Mutating an antibody Fv against a viral glutaredoxin

The target is a viral glutaredoxin, one of a family of small redox proteins. The binding site consists mostly of loops, with some strand and helix, and mixes hydrophobic and charged side chains.

Target sequence: MKIEIYGIPEELFKCPGCIAAVDFCKSYSFDYEFIPVLIKDESPIGFRYDIERIDECKTRANKDTRPRQYPQIFVDDKWIGGYQTFKEKYEAGEL

Starting antibody: VH: QVQLVQSGAEVKKPGSSVKVSCKASGGSDADIAISWVRQAPGQGLEYLGYILPRYDKTRYNQKFKGRVTITADKSTSTAYMELSSLRSEDTAVYYCARSEYTDDYDSPFGYWGQGTMVTVSS VL: DVVMTQSPLSLPVTLGQPASISCRSSQSLLIFDDNYMLYWFQQRPGQSPRRLIYKASNRSSGVPDRFSGSGSGTDFTLKISRVEAEDVGVYYCMQYLSFPPTFGQGTKLEIK

Predicted structure:
Amino acid sequence: MKIEIYGIPEELFKCPGCIAAVDFCKSYSFDYEFIPVLIKDESPIGFRYDIERIDECKTRANKDTRPRQYPQIFVDDKWIGGYQTFKEKYEAGEL
Amino acid sequence: QVQLVQSGAEVKKPGSSVKVSCKASGGSDADIAISWVRQAPGQGLEYLGYILPRYDKTRYNQKFKGRVTITADKSTSTAYMELSSLRSEDTAVYYCARSEYTDDYDSPFGYWGQGTMVTVSS
Amino acid sequence: DVVMTQSPLSLPVTLGQPASISCRSSQSLLIFDDNYMLYWFQQRPGQSPRRLIYKASNRSSGVPDRFSGSGSGTDFTLKISRVEAEDVGVYYCMQYLSFPPTFGQGTKLEIK
């Protein structure tokens, strides 16, 4: 099972769904990749958006607009959605 | 049609505090910064700090460290700036300004409030 | 802090003539891809500031095309091709490369 999590790294901002998704994967010893969509920098606001990763996420999810909510989770290249959907589908045996 | 509407003028005594509000209407409330800038009579512009309401992240100009507090109430789309331990040198017009920080348009201070005159006199 | 220096500080201009305002920063404002984190604002008498130019050379929405920005590195210029009566006010440059953002002293444009 290949899991990819587009999200906000906790070193920048608290993202409860992102933290929960990572913790869920760790608790089940799943292999996962965390793909940060924000990059820390020295700008006045202290970060920038990783547009390539955000547009990649948009295209893979077959959406018309860039995602505004994170995490965005993919399992075996299929878009699942956020943490709650991922958790529910796994527990129901639908992944 | 983003509009920023600030609270009314204030007259304060030295040593007191002032809290200025900035209510936003129109536009998206995601991925914005609300900054505060002041202008003493006949003087230039001086930056105080910002808040990113989505993340509840603030950053203050060190010149004002310990005296400035910036907050936001997302439910009312209102930001606040509080300046404590007021001195006569703090007499100024205080502006809020809105920046959108999406990577397509890192374009700060695109919208400004009307300003709030704060007069500090003994 | 990055120091922003404007010249002139007072700029009397005849209606219909060009005007030019210089802004110099204490360090390069270059970020990647030839972007310069330099901004111009206009403050008409009794009004709030209004952003004219972002990233050195891009006009903000609703800004007349008689306004243009140019420059690179540490040296930047705001030009008005034909000054109109409504252009009276104070013009500020600002850097947004590093915190805190800092402004030039302002240039007061007046009609002769």
């Amino acid at each position: 099972m290949k899991i990819e999590i587009y999200g906000i790294p906790e070193e920048l901002f608290k993202c409860p769904g992102c933290i929960a998704a990572v913790d869920f994967c760790k608790s089940y010893s799943f292999d996962y990749e965390f793909i940060p969509v924000l990059i820390k920098d020295e700008s006045p606001i202290g970060f920038r958006y990783d547009i390539e990763r955000i547009d990649e996420c948009k295209t893979r999810a077959n959406k018309d607009t860039r995602p505004r909510q994170y995490p965005q989770i993919f399992v075996d290249d299929k878009w699942i959605g956020g943490y709650q959907t991922f958790k529910e589908k796994y527990e129901a045996g639908e992944l | 049609q983003v509009q920023l509407v600030q609270s009314g003028a204030e007259v304060k005594k030295p040593g007191s505090s002032v809290k200025v509000s900035c209510k936003a209407s129109g536009g998206s409330d995601a991925d914005i910064a609300i900054s505060w800038v002041r202008q003493a009579p006949g003087q230039g512009l001086e930056y105080l700090g910002y808040i990113l309401p989505r993340y509840d992240k603030t950053r203050y100009n060190q010149k004002f460290k310990g005296r400035v507090t910036i907050t936001a109430d997302k439910s009312t789309s209102t930001a606040y700036m509080e300046l404590s331990s007021l001195r006569s040198e703090d007499t100024a017009v205080y502006y809020c300004a809105r920046s959108e920080y999406t990577d397509d348009y890192d374009s700060p201070f695109g919208y400004w409030g009307q300003g709030t005159m704060v007069t500090v006199s003994s | 802090d990055v120091v922003m220096t404007q010249s002139p500080l007072s700029l009397p201009v005849t209606l219909g003539q060009p005007a030019s305002i210089s802004c110099r920063s204490s360090q390069s404002l270059l970020i990647f891809d030839d972007n310069y984190m330099l901004y111009w604002f206009q403050q008409r008498p009794g009004q709030s500031p209004r952003r004219l130019i972002y990233k050195a050379s891009n006009r903000s929405s609703g800004v007349p095309d008689r306004f243009s920005g140019s420059g690179s590195g540490t040296d930047f210029t705001l030009k008005i091709s034909r000054v109109e009566a409504e252009d009276v006010g104070v013009y500020y440059c600002m850097q947004y490369l590093s915190f805190p953002p800092t402004f030039g002293q302002g240039t007061k444009l007046e009609i002769k």

Every structure here is computed, and mutants are judged by their predicted interfaces, not by measured affinities. Numbering runs sequentially along each chain. Antibody residues are marked VH or VL, and unmarked residues belong to the target. Each mutant is made from the parent sequence, meaning the best design so far.

VH D31E lengthens an aspartate in CDR-H1 that hydrogen-bonds to Tyr49. The mutation is predicted to disfavor binding. No reliable pose emerges, but since the charge is unchanged, the extra length may be the problem.

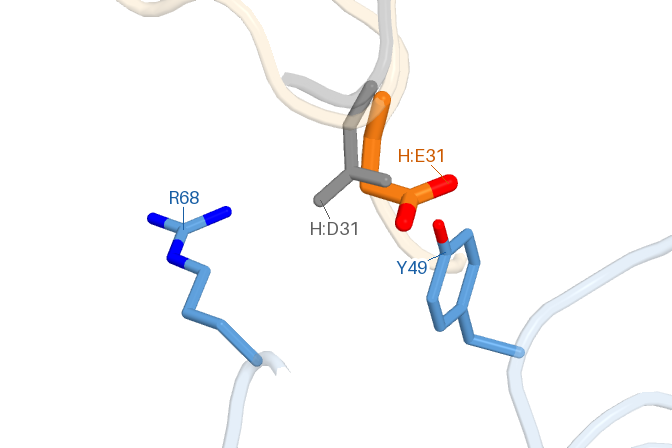
VH D31E overlaid on the parent's pose near Tyr49 and Arg68, with the old side chain gray, the new one orange and target residues blue. In every panel, a dashed line is a polar contact in that particular model; the text counts only contacts that most of the models share.

VH D31I replaces the same aspartate, Tyr49's partner, with a branched hydrocarbon. Here the mutation raises predicted binding, and the mutant becomes the parent sequence. VH Ile31 rests against Phe47, while VH Leu52 gains Phe13 and Ile45. This hydrophobic packing seems to outweigh lost hydrogen bonds, including those to the backbones of Arg68 and Ile45.

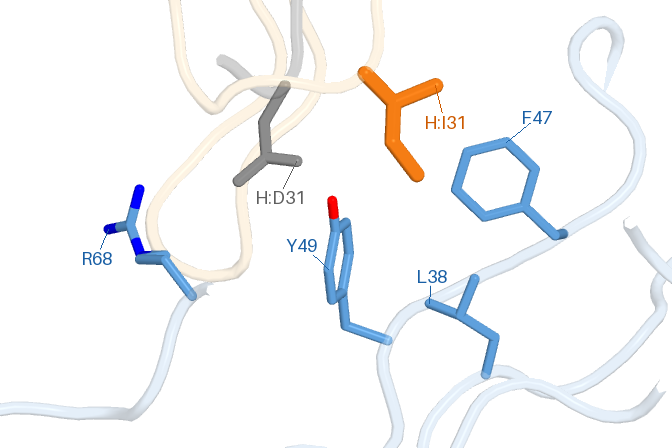
VH D31I with Leu38, Phe47, Tyr49 and Arg68.

VH T102Y enlarges a CDR-H3 threonine that only grazes Tyr49 and Arg68. As a result, predicted affinity decreases. The tyrosine reaches Ile54 and Arg66, but the pose shifts, and VH Leu52 and VH Tyr101 both lose Ile45. The new contacts probably fail to repay that loss.

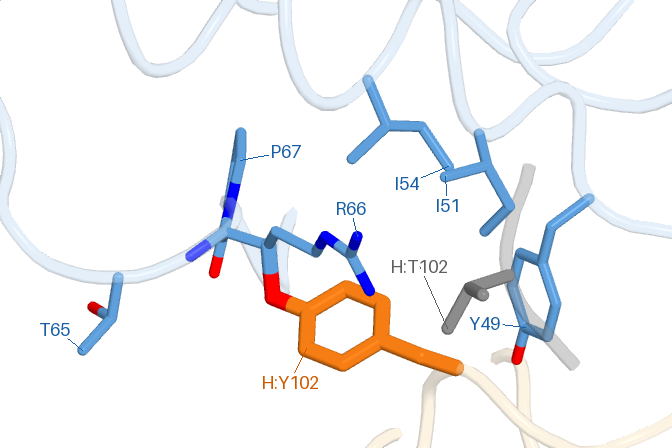
VH T102Y near Tyr49, Ile54 and Arg66, with the parent overlaid on the mutant's pose.

VH D103K reverses the charge of an aspartate that lies against Tyr49, Arg66 and Arg68, forming a salt bridge with the last. This change in CDR-H3 is predicted to disfavor binding. Lysine picks up Ile54 but loses Arg68, as does neighboring VH Asp104. A positive charge likely sits poorly beside the target's arginines.

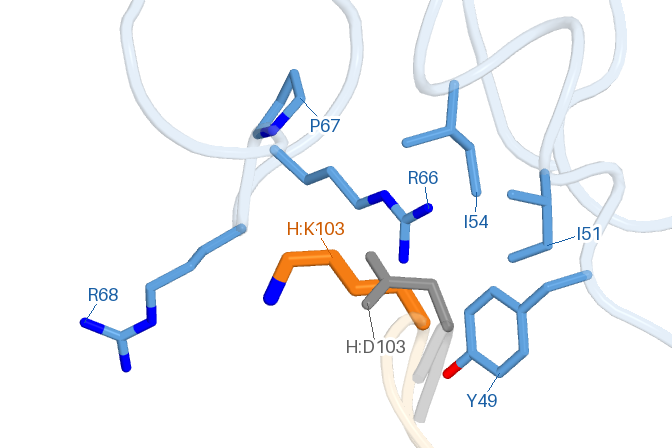
VH D103K with Tyr49, Ile54, Arg66 and Arg68.

VH D103L swaps that salt-bridging aspartate for an uncharged leucine. Here modelled binding drops sharply. There is no trustworthy pose to explain why, but hydrophobicity alone appears insufficient at this position.

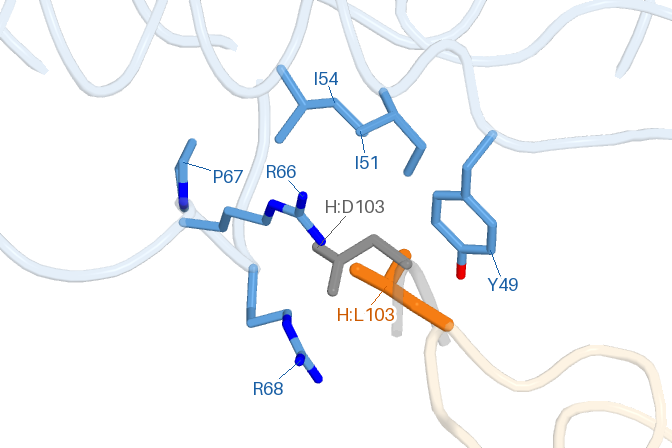
VH D103L overlaid on the parent's pose near Tyr49, Arg66 and Arg68.

VL S98R puts arginine in place of a CDR-L3 serine that brushes Pro44. Predicted affinity increases, and the mutation joins the parent sequence. The arginine makes equally little contact with Pro44, while VH Tyr55 loses Lys14 and VH Asp104 loses its salt bridge to Arg68. The contacts do not explain this gain.

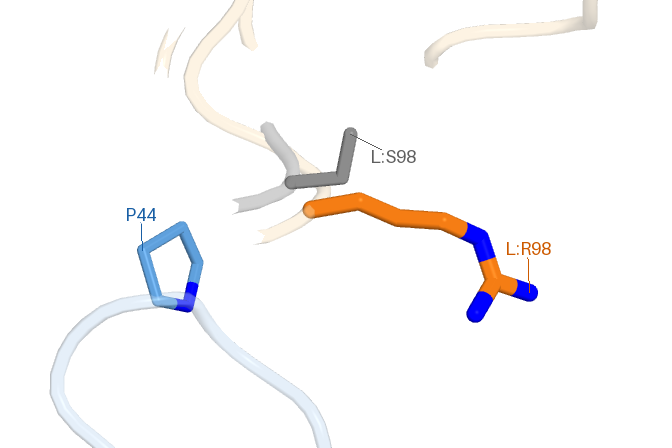
VL S98R beside Pro44.

The next mutant pairs VH L52I, at a leucine touching Phe13 and Ile45, with VL I31Y, at an isoleucine with no consistent target contact. Together they are predicted to favor binding, and both are carried forward. VH Ile52 keeps the same partners, and VL Tyr31 hydrogen-bonds to Asp41. That bond is a plausible contributor, though the effects of the two mutations cannot be separated.

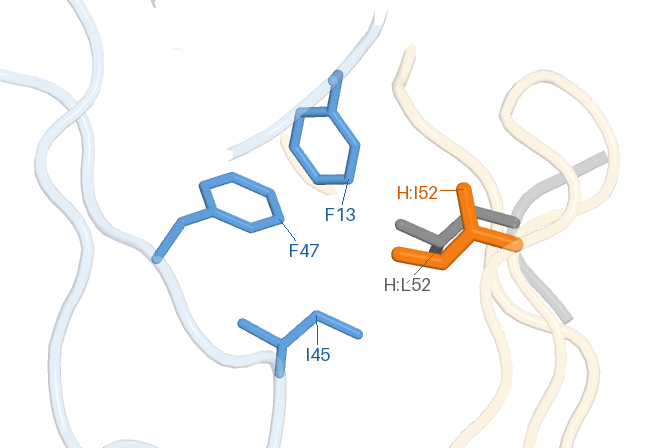
VH L52I with Phe13, Ile45 and Phe47.

VH Y55L removes a CDR-H2 aromatic ring that leans on Phe13. Here the mutation lowers predicted binding. Leucine touches both Phe13 and Phe47, but VH Ile52 and VH Lys57 lose Phe13, and VH Arg59 loses its bond to the Ser43 backbone. A flat ring may organize this cluster better than a branched side chain.

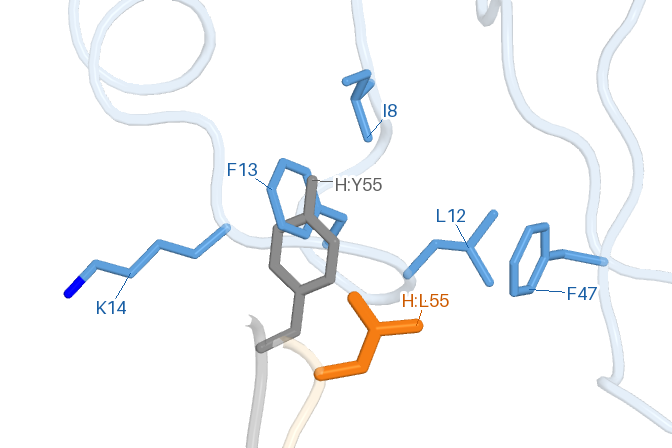
VH Y55L with Phe13, Lys14 and Phe47.

VH I52Y and VH K57I together alter two residues that contact Phe13, the first of which also meets Ile45. As a result, computed affinity falls steeply, leaving no dependable pose. Tyrosine might crowd the cluster, or the lysine's long reach might be missed.

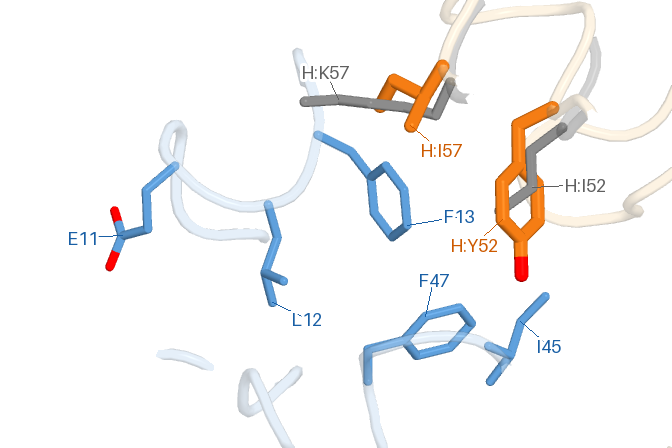
VH I52Y and VH K57I overlaid on the parent's pose near Phe13, Ile45 and Phe47.

VH I31W places the largest side chain where isoleucine meets Phe47. The mutation is predicted to strongly disfavor binding. Tryptophan leaves Phe47 for Ile8, Leu38, Tyr49 and Tyr70, and the pose shifts, taking VH Ile52 and VH Tyr101 off Ile45. As with VH T102Y, making room for a ring seems to cost packing elsewhere.

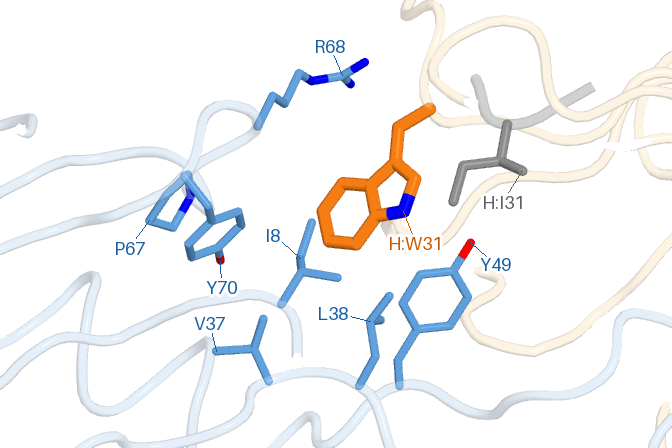
VH I31W with Ile8, Leu38, Tyr49 and Tyr70.

VH Y55F takes only the hydroxyl off the tyrosine beside Phe13. Here predicted binding stays about steady, and the parent sequence keeps tyrosine. Phenylalanine still contacts Phe13. Set beside the leucine mutant, this suggests that the ring matters more than the hydroxyl.

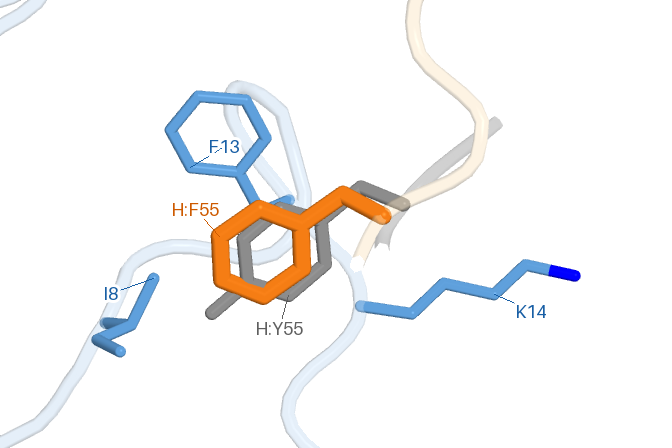
VH Y55F with Ile8, Phe13 and Lys14.

VH T102F substitutes a ring for the threonine that now just skims Tyr49. Predicted affinity roughly holds, and threonine stays. Phenylalanine makes only glancing contact with Tyr49 and Arg68, and VH Asp103 loses its backbone hydrogen bond to Arg66. The ring seems tolerated, without the shift in pose seen for tyrosine in an earlier parent, but adds little.

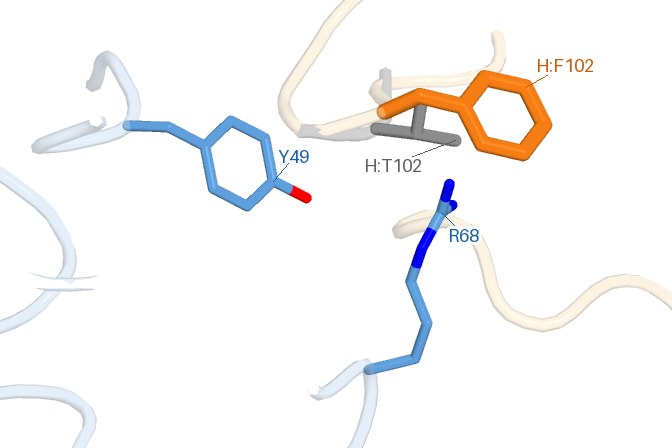
VH T102F with Tyr49 and Arg68.

VH I31V trims the isoleucine on Phe47, while VL F32E puts an acid in place of a phenylalanine lying against Arg48. The pair is predicted to disfavor binding. Valine retains Phe47, but glutamate finds no stable partner, and VL Tyr31 loses its bond to Asp41. Either mutation could be responsible, but an acid placed near an arginine is evidently no guarantee of a salt bridge.

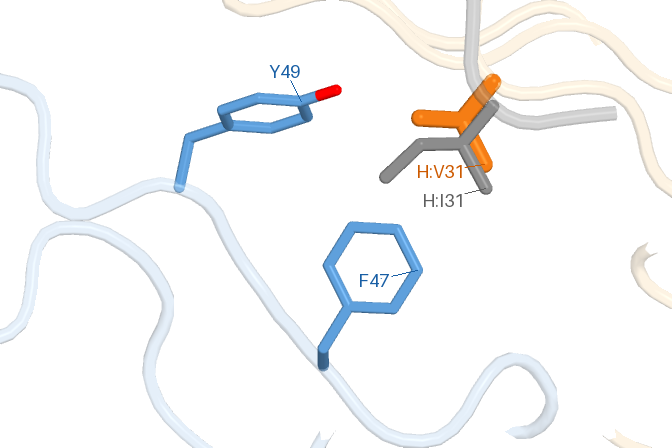
VH I31V with Phe47 and Tyr49.

VH Y50D and VH Y101I replace two tyrosines that contact Ile45. The first also hydrogen-bonds to the backbone of Pro44 and Ile45, and the second touches Phe47 and bonds to Tyr49 through its own backbone. Here the mutations greatly lower predicted binding. No convincing pose remains, perhaps because too much aromatic surface around Ile45 is gone.

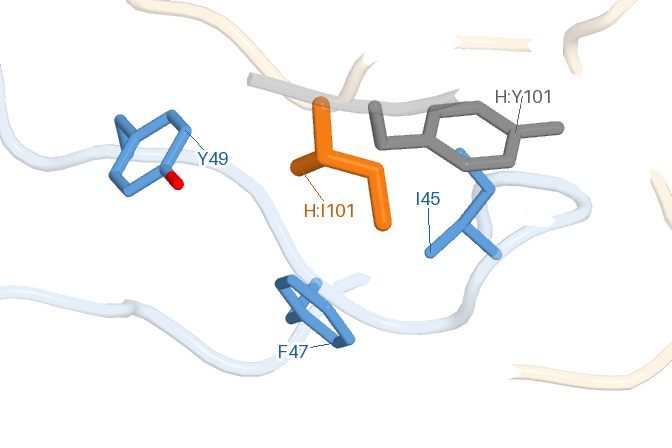
VH Y101I with Ile45, Phe47 and Tyr49.

VH T102E adds a charge at the threonine that skims Tyr49, and VL F99Y adds a hydroxyl to a ring resting on Pro44. As a result of the pair, expected affinity decreases sharply. The pose is too uncertain to interpret, though either polar group could be costly to bury without a partner.

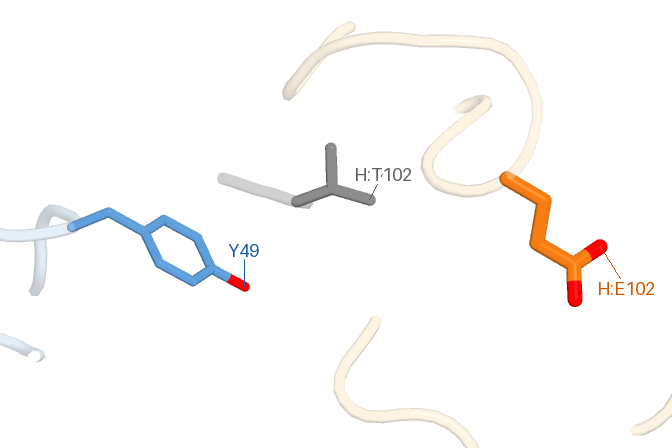
VH T102E overlaid on the parent's pose beside Tyr49.

VH D103R changes the aspartate that, in the current parent sequence, contacts Tyr49 and Arg66. The mutation is predicted to disfavor binding, even though arginine keeps those partners, adds Arg68 and hydrogen-bonds to the Pro67 backbone. As with lysine, repulsion from the target's arginines may outweigh the added contacts.

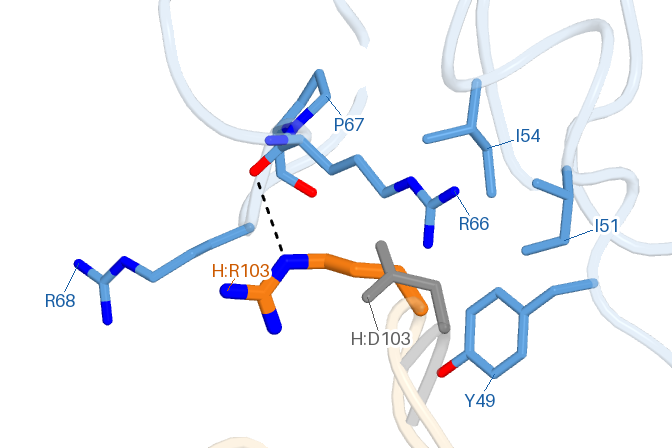
VH D103R with Tyr49, Arg66, Pro67 and Arg68.

VH D103P puts proline at the same spot against Tyr49 and Arg66. Here the mutation raises predicted binding and is kept. Proline preserves both contacts and the backbone hydrogen bond to Arg66, and adds Ile54, while VH Asp29 and VH Thr102 settle against Arg68. Given how leucine fares, the benefit probably comes from proline's compact shape or its restraint of the loop.

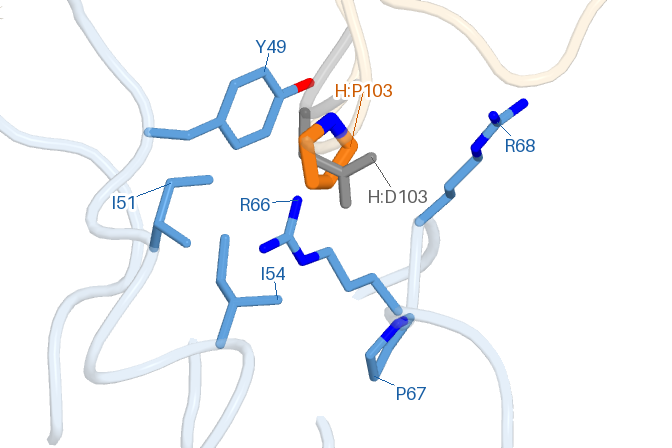
VH D103P with Tyr49, Ile54, Arg66 and Arg68.

The best design combines VH D31I, VH L52I and VH D103P with VL I31Y and VL S98R. Its interface is predicted with confidence and ranks far above that of the starting antibody.

Final sequence: VH: QVQLVQSGAEVKKPGSSVKVSCKASGGSDAIIAISWVRQAPGQGLEYLGYIIPRYDKTRYNQKFKGRVTITADKSTSTAYMELSSLRSEDTAVYYCARSEYTPDYDSPFGYWGQGTMVTVSS VL: DVVMTQSPLSLPVTLGQPASISCRSSQSLLYFDDNYMLYWFQQRPGQSPRRLIYKASNRSSGVPDRFSGSGSGTDFTLKISRVEAEDVGVYYCMQYLRFPPTFGQGTKLEIK

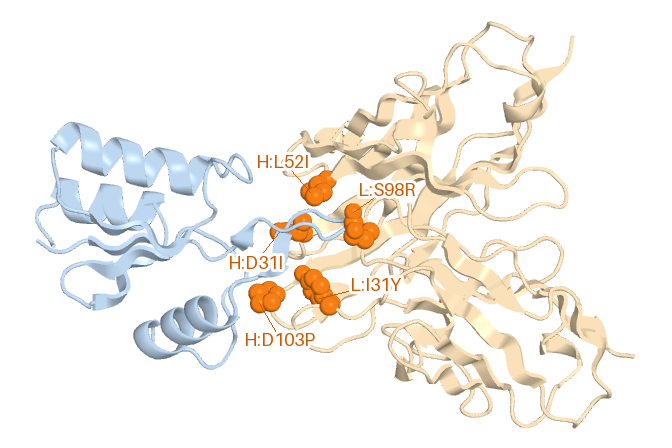
The final complex, with the target pale blue, the antibody pale orange and side chains that differ from the start as orange spheres.

Against this target, the predictions favor close hydrophobic packing on Phe13, Pro44, Ile45 and Phe47. That means medium-sized aliphatic side chains at VH 31 and VH 52, an aromatic ring at VH 55, and keeping VH Tyr50 and VH Tyr101 around Ile45, with VL Tyr96 and VL Phe99 on Pro44. VH Tyr50 and VH Arg59 hydrogen-bond to that loop's backbone, while VL Tyr31 bonds to Asp41 and VL Phe32 lies against Arg48. Several of these residues are tested only in pairs or not at all, so their individual worth is less certain.

Near Arg66 and Arg68, the predictions favor proline at VH 103, with VH Asp29 and VH Asp104 supplying the salt bridges. They disfavor a positive charge or leucine at VH 103, glutamate or tryptophan at VH 31, and bulky replacements that gain local contacts while pulling the antibody off Ile45.